Mutational study of a nanobody against Synechocystis glutaminase

The starting design is a 120-residue nanobody that sits against a helix and neighbouring loops of the glutaminase GlsA from Synechocystis sp. All structures and outcomes described here are computed predictions, and none has been tested experimentally.

Target sequence: MGIGVNSDPKVVHHQSIPKPNAMAIANYRAITTKQWQTWVEAARLQALNGKLPQYIPQLSLVDPGNFALDIGDQNGIIYEAGDTDLTFSLMSVVKPFLWLYILHHRGWQWAEQKVGDRPSHLPFNSVEQLEQDGGYPRNTMVNSGAICLAGHIPGATIEQRCENFLTWLNHTAQCQLWLDQELLASVHSLPNPRNLAIAHLLAAKGYVEDATLALETYNQLCCLSGCLKDLFKLGLMLQCPQPPLQPDTTARVKATMAKAGLYEMSEAFFRRTGFICKSGVSGLILACLPAPSPTIFACYSPPLNEEGNPVAPLALLEFLAEFTSRN

Starting design: EVQLVESGGGLVQPGGSLRLSCAASGFTFSSYGMAWYRQAPGKGRELVAGIYSGGYTSYADSVKGRFTISRDNAKNTLYLQMNSLRPEDTAVYYCATSQWLEYGHKYDYWGQGTLVTVSS

Predicted complex (target, then binder):
Amino acid sequence: MGIGVNSDPKVVHHQSIPKPNAMAIANYRAITTKQWQTWVEAARLQALNGKLPQYIPQLSLVDPGNFALDIGDQNGIIYEAGDTDLTFSLMSVVKPFLWLYILHHRGWQWAEQKVGDRPSHLPFNSVEQLEQDGGYPRNTMVNSGAICLAGHIPGATIEQRCENFLTWLNHTAQCQLWLDQELLASVHSLPNPRNLAIAHLLAAKGYVEDATLALETYNQLCCLSGCLKDLFKLGLMLQCPQPPLQPDTTARVKATMAKAGLYEMSEAFFRRTGFICKSGVSGLILACLPAPSPTIFACYSPPLNEEGNPVAPLALLEFLAEFTSRN
Amino acid sequence: EVQLVESGGGLVQPGGSLRLSCAASGFTFSSYGMAWYRQAPGKGRELVAGIYSGGYTSYADSVKGRFTISRDNAKNTLYLQMNSLRPEDTAVYYCATSQWLEYGHKYDYWGQGTLVTVSS
């Protein structure tokens, strides 16, 4: 659909033929710099209607105009925009990597007894969904699943558990992530009765041994922070796993992301686009794009839509999906 | 019909000031974020300043501290106060907004532009 000045767009009819080019559909490197610039500009305009999250004060204070984008593959960056030195917390983007950690160290047979792989149709922090399922979390992309898995990271203390995970992730993905102590203090200063209720229900039903340990470990993992380069490398690890990571393990993580990585819109978006995504409320989308050369999309833009997905990164993915003509 | 009409451009010496206006009609002005973009000859459009629907403002690094975006919802008007102008600020300046339409469609609206020339 065309974007025009002072026009009210209508759906163009008479055989809506995507502009298919098998090379363009399969080759993100064929997209011109001018086209990328046009899309970034349009996406950032859309973000003006987004909002910063209010329930974590440190996130509500960021410059809403912050923006960083990398798209690339194992051969390097295809396109880069914005300020790639900006730092941000992973928040929910940590959840796929917690799942990866648990699958890598404990295996699927053990893990499936603790957490499911079904989408949730209630909000990501719903106590009601967990109650309806008898304490068995729907999947690892919602809070109940992530808190459950955090409760199974080995370590004698919360800090040791977080350090074990962080050290493993940094070495495995070649990242330089760190625990943001100021953000963690901010998280501790705010009540979170939903997550507390989730942790207690998990413990009451035998899915974690210690509700406090599980919840506080989870809180620290969400405060892991990095820059765009780190986010891109996390995506590269999912798309191009190296030993000792098994391809089956990363494939399973990506399957869960396809079902649940974008809150309520996850399944419909994946069915329409083939893009496998995880969003985070700090303004992140990490996506695995289908292509002959597995491609990573990593984008930071703080303003969120009503579902909690970042507006500009999502708009960019919509432009890419339309351009590649995935029917 | 959404319309955005810019005014206030002109020729100014380096170090001078201009105030741009954008008269908006055809939509509920106060409900949407608004932006100023600029386009220098031979370059793509770039975001200069945004004012978000929630009231936050943001600026390109090149204009931070010199430009101020504001809006008057009673007059349906967006403003850009440009101070300490430099030759590299020479561009056509555009007012813009993005809106949700029925059935999930989004549409971007742009004004015709107003030329700012900063010449020593």

Residues are numbered sequentially along each chain, not by an antibody scheme. The site centres on the target's helical stretch E41 to N49. Binder framework residues Y37 and W110 cover target E41 and L45, CDR3 lies over L45 and Q46, and CDR2 reaches L48 and the loop around P64. Backbone hydrogen bonds tie binder G33 and S98 to target N49, and binder S53 to target L48.

Candidate 1. G50T and Y56S alter CDR2, where G50 grazes target L48 and Y56 rests against target L52 and P64. Compared with the starting design, the pair is predicted to enhance affinity and is carried forward. T50 sits against L48, S56 only brushes P64, and binder S58 gains hydrogen bonds to target D63 and the G65 backbone. Threonine may fill space beside the leucine while the smaller serine lets S58 approach the loop, but their effects are not separated.

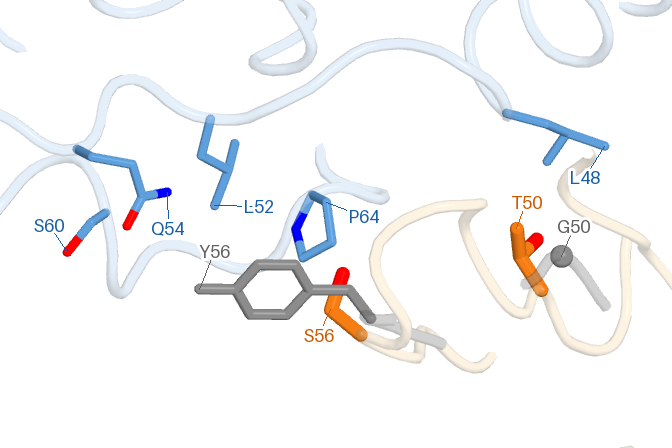
G50T and Y56S are shown with old side chains in gray, new ones in orange and target residues, including L48, L52 and P64, in blue. Each close-up shows one of several predicted models, with close polar atoms joined by dashes; the discussion ignores those that don't recur across predictions.

Candidate 2. T50G removes the side chain lying against target L48, and L101S changes a CDR3 residue with no lasting target contact. The predicted outcome for binding is a decline. G50 hardly reaches L48, binder A35 loses its contact with that leucine, and the S58 hydrogen bonds disappear. Poorer coverage of L48 is a plausible cause.

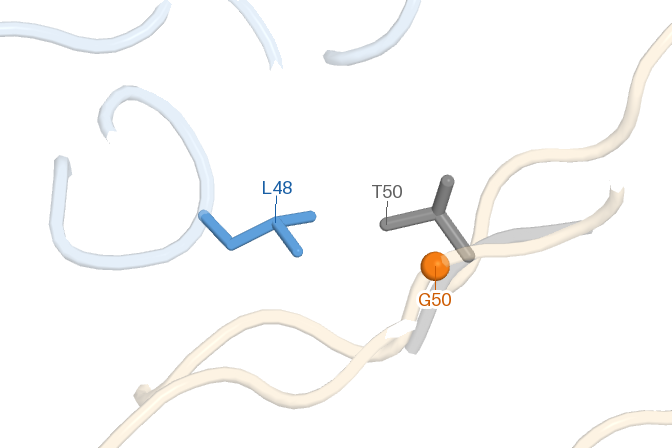
T50G is shown beside target L48.

Candidate 3. T50G, again at the L48 contact, is paired with G54E at a CDR2 position that does not engage the target. In the model, this set underperforms the best design so far. The binder shifts, E54 skims target K51, and binder Y37 gains contacts along the helix, but the same A35 and S58 contacts are lost. The repeated losses point to the shared T50G, although it is not tested alone.

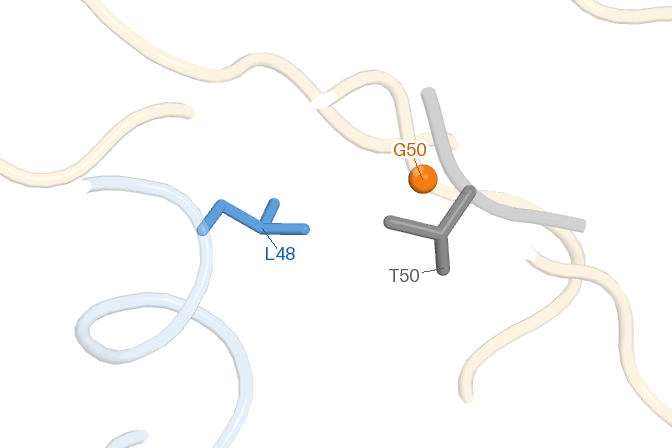
Target L48 is drawn next to the T50G mutation.

Candidate 4. H105E, K106W and D108Q alter CDR3, where K106 touches target Q46, D108 touches target L45, and H105 has no steady partner. They probably leave the binder holding the target more tightly, as modelled, and all are kept. W106 lies against Q46 and hydrogen-bonds to it, Q108 spans target A42 and L45, and binder Y37 gains contact with L45. E105 stays free. A broad indole and an uncharged amide may suit this partly nonpolar helix face better than charged groups, though the gain belongs to the whole set.

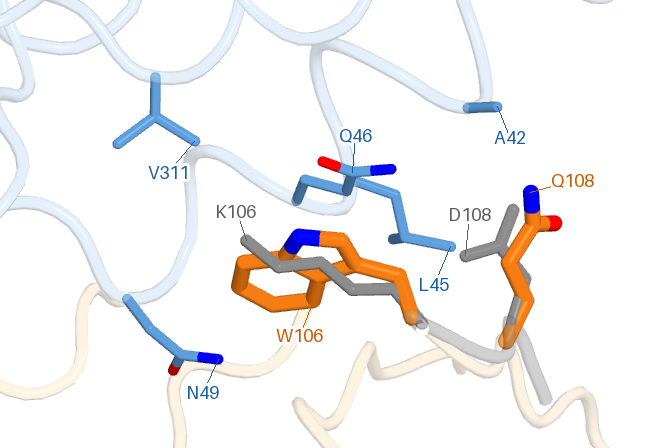
K106W and D108Q are shown with target A42, L45, Q46 and N49.

Candidate 5. E102S changes a CDR3 residue outside the interface, and Q108D restores aspartate at the contact with target A42 and L45. The pair is predicted to be unfavorable for binding. D108 keeps L45 and hydrogen-bonds to target V12 and H14, but it leaves A42, and binder W106 loses its hydrogen bond to Q46. The new contacts near the target's N-terminus apparently do not repay the losses on the helix.

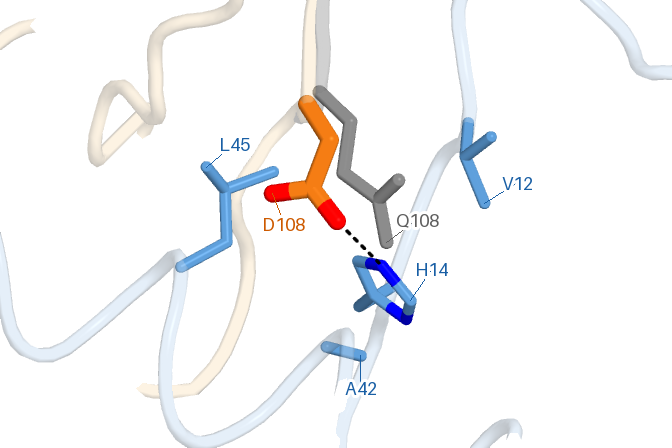
Q108D is shown near target V12, H14, A42 and L45, with the old binder laid onto the new pose.

Candidate 6. E102S and Y103S shorten two CDR3 side chains, neither in regular contact with the target. In sum, the prediction is a slight improvement, and both are retained. The serines make no steady contact either, so the interface does not explain the gain.

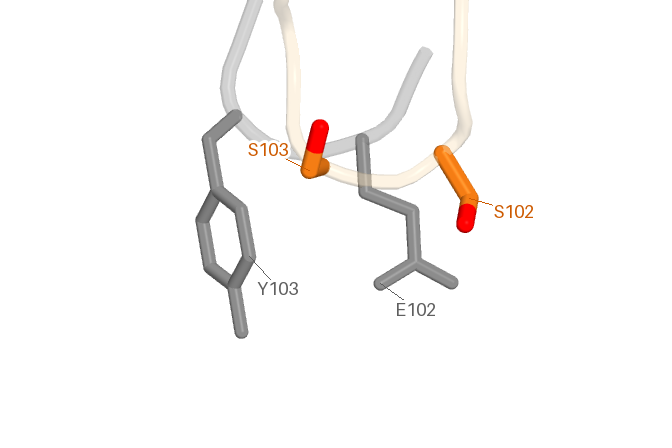
E102S and Y103S are shown with the old binder laid onto the new pose and no target residue near enough to draw.

Candidate 7. W106Y replaces the tryptophan that covers and hydrogen-bonds to target Q46. It is predicted to roughly preserve affinity, and W106 stays. In a shifted pose, Y106 touches target Q46 and M1 and makes backbone hydrogen bonds to target G4 and H14, while binder K64 forms a salt bridge with target D63. Either aromatic ring seems able to cover Q46, with the new contacts perhaps offsetting the lost hydrogen bond to it.

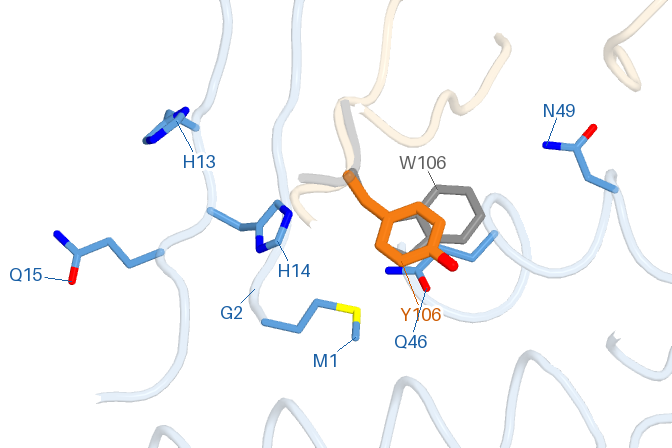
W106Y is shown with target residues including M1, H14, Q46 and N49.

Candidate 8. T50G and Q108D revert the residue against target L48 and the one across target A42 and L45. The computed outcome is essentially no change, and neither is adopted. The binder shifts: G50 barely meets L48, D108 touches L45 and hydrogen-bonds to target N6, and binder S53 settles against target N49 and K51. Both reversions appeared in earlier setbacks, so their cost seems to depend on the pose and the surrounding sequence.

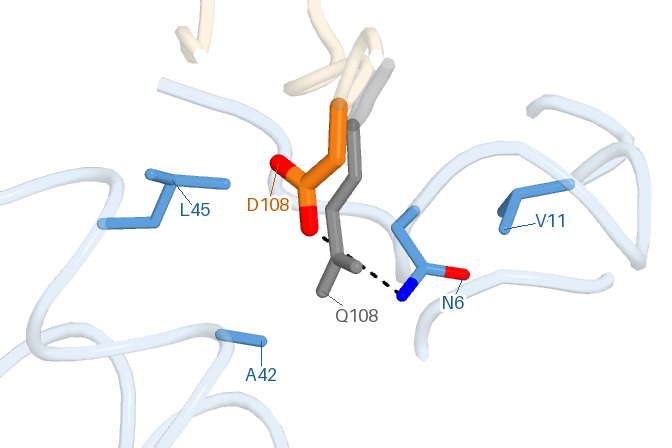
Q108D is shown with target N6, V11, A42 and L45.

Candidate 9. Q108L puts a nonpolar side chain in place of the glutamine touching target A42 and L45. It is predicted to underperform the best design so far by a wide margin. The binder can no longer be placed reliably, so there are no contacts to interpret. Since glutamine and aspartate both support a pose, this position may need a polar tip.

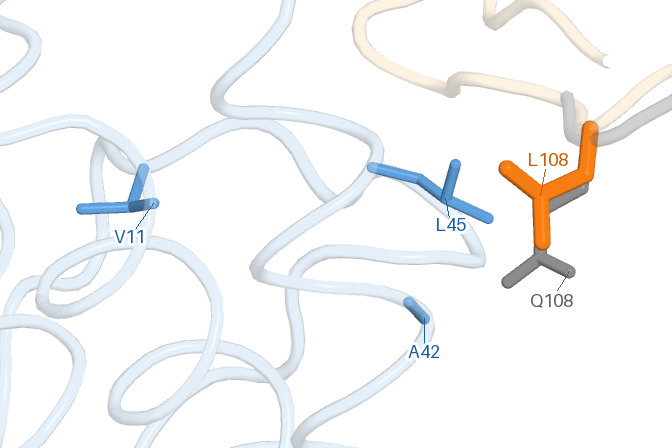
Q108L is shown with target V11, A42 and L45.

Candidate 10. T50A trims the side chain against target L48, and Q99T changes a CDR3 residue with no stable partner. Together they are expected to leave the binder gripping more tightly, and both are carried forward. A50 only grazes L48, but the pose shifts so that binder A96 meets target L45 and W106 extends to target N49. The gain may come from this reseating of CDR3, and close contact from position 50 appears dispensable.

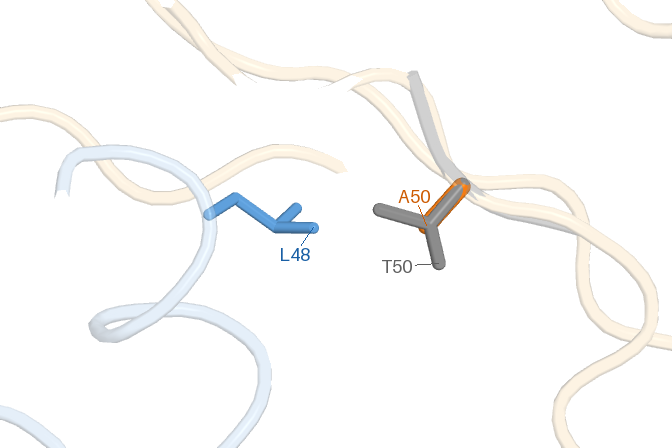
T50A is shown beside target L48.

Candidate 11. L101D and Y107T alter CDR3, where L101 is unengaged and Y107 brushes target V11 and V12. The pair is predicted to be about neutral for binding and is not kept. Neither new residue holds a target contact. In the shifted pose, binder S53 gains target N49, A35 and Y37 lose helix contacts, and binder D61 nears the like-charged target D83. These mostly adverse changes do not explain the even result.

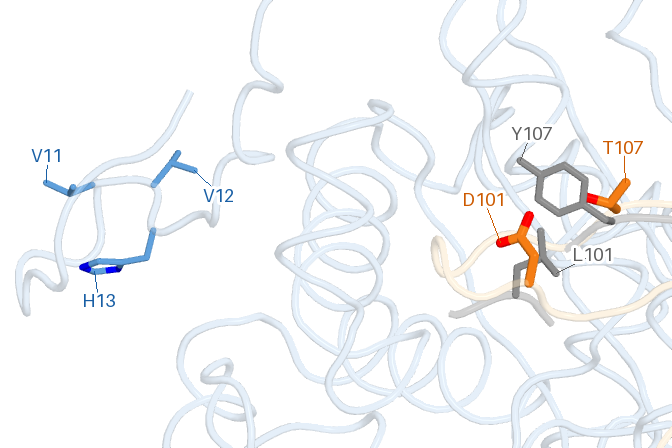
L101D and Y107T are shown with target V11, V12 and H13.

Candidate 12. Y52T, S53N and T97W are made together. Binder Y52 lies among target A47, L48, P64 and P303 and hydrogen-bonds to the backbone of P64 and G65. S53 bonds backbone to backbone with L48, and T97 skims L45. Overall, the prediction is a large setback, with no dependable pose. Losing the tyrosine's bridge between helix and loops is a likely cause, but crowding by W97 or the change at 53 could also contribute.

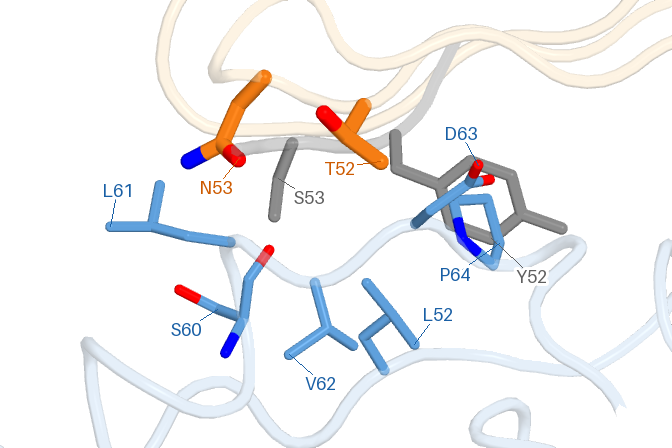
Y52T and S53N are shown near target L52 and S60 to P64, with the old binder laid onto the new pose.

Candidate 13. W100R and L101D put charges in place of two hydrophobic CDR3 residues that lack steady target contacts. Affinity is predicted to stay about level with the best design so far, which stands. R100 remains free and D101 grazes target I3. Binder S53 gains a hydrogen bond to target K51 while W106 loses N49, and such small changes may cancel.

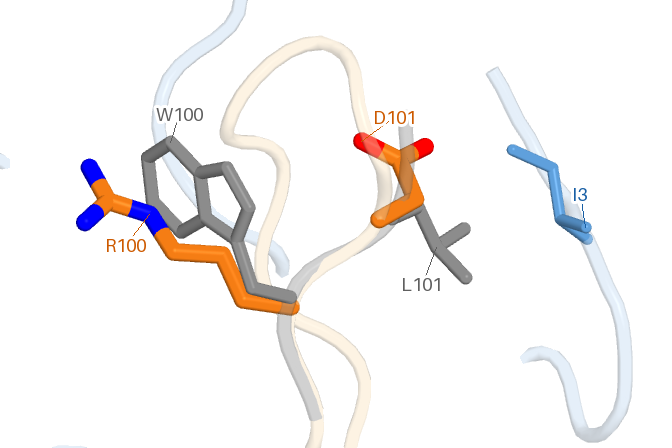
W100R and L101D are shown with target I3.

Candidate 14. W100R is combined with Y107T, replacing the unengaged tryptophan and the tyrosine that brushes target V11 and V12. The modelled outcome is a slight improvement, and both are retained. The pose shifts, but neither new residue makes a lasting contact, leaving the small gain unexplained.

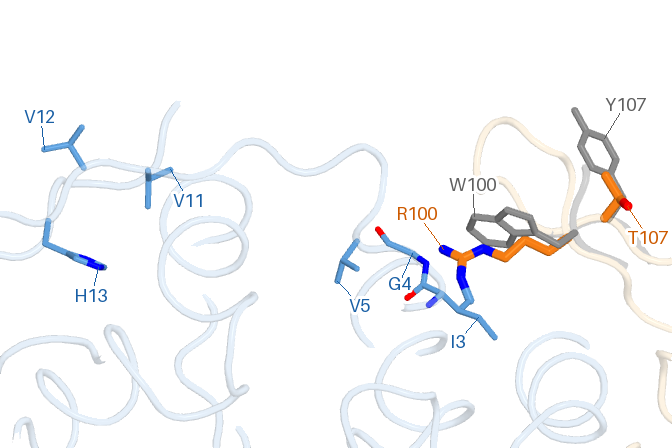
W100R and Y107T are shown with target I3 to V5 and V11 to H13.

Candidate 15. M34W enlarges a CDR1 residue in marginal contact with target L48. It is predicted to fall slightly short of the best design so far. W34 touches L48 just as lightly, while CDR3 picks up target G2 and K10 and binder W106 loses N49. Position 34 usually points into the nanobody core, so the extra bulk may disturb the loops indirectly.

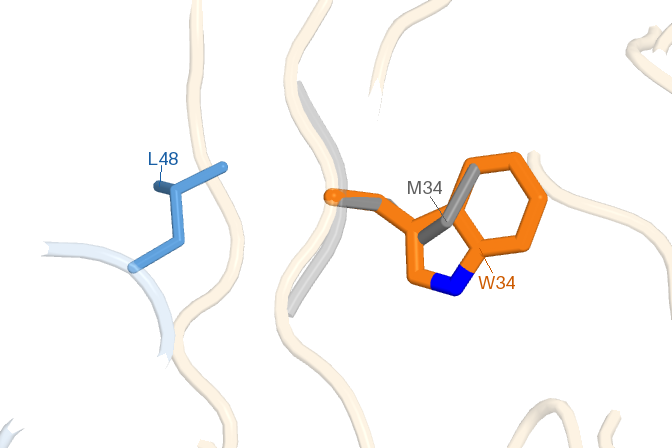
M34W is shown near target L48, with the old binder laid onto the new pose.

Candidate 16. A35L enlarges the CDR1 alanine resting against target L48, and R100S changes a residue outside the interface. The pair is expected to leave the binder holding far less tightly. L35 reaches both L45 and L48, but binder Y37 and A96 lose L45, and S98 loses its close contact with Q46. The leucine probably wedges its neighbours off the helix, although an effect of R100S is not excluded.

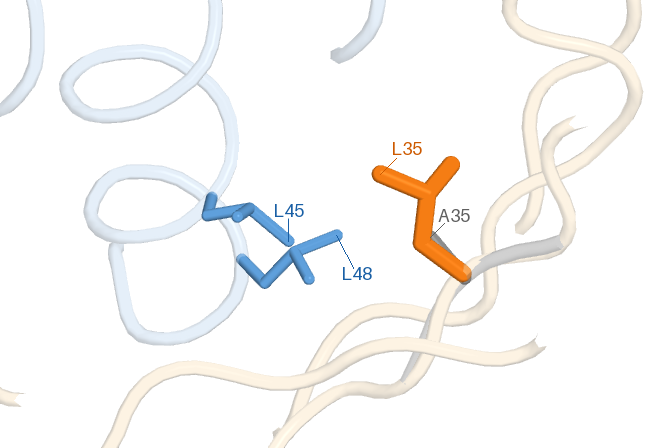
A35L is shown with target L45 and L48.

The best design overall is candidate 14, which is predicted to bind far better than the start and has a confidently modelled interface. It carries G50A, Y56S, Q99T, W100R, E102S, Y103S, H105E, K106W, Y107T and D108Q.

Final design: EVQLVESGGGLVQPGGSLRLSCAASGFTFSSYGMAWYRQAPGKGRELVAAIYSGGSTSYADSVKGRFTISRDNAKNTLYLQMNSLRPEDTAVYYCATSTRLSSGEWTQYWGQGTLVTVSS

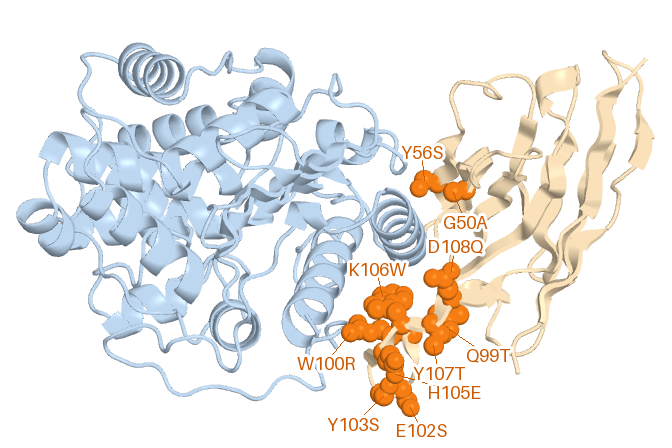
The final complex is shown with the target in pale blue, the binder in pale orange and the side chains that differ from the start as orange spheres.

For this target, the predictions favor a binder that fits closely along the helix from E41 to N49. Aromatic binder residues Y37 and W110 cover target E41 and L45, and binder R45 pairs its charge with E41. Small A35, A96 and S98 lie against the helix, while G33, S53 and S98 supply backbone hydrogen bonds. Y52 links the helix to the P64 loop through its ring and hydroxyl. Most of these residues are never varied, so their roles are inferred from contacts.

Among the varied positions, the predictions favor an aromatic ring at 106 over target Q46, a polar residue such as glutamine at 108 beside target L45, and small residues at 50 and 56. Changes at 99 to 103 and 107 add little direct contact, and extra contacts with the target's N-terminal segment bring no predicted gain. The changes to avoid are leucine at 108, the combination that replaces Y52, S53 and T97, probably added bulk at 35 and, more mildly, tryptophan at 34.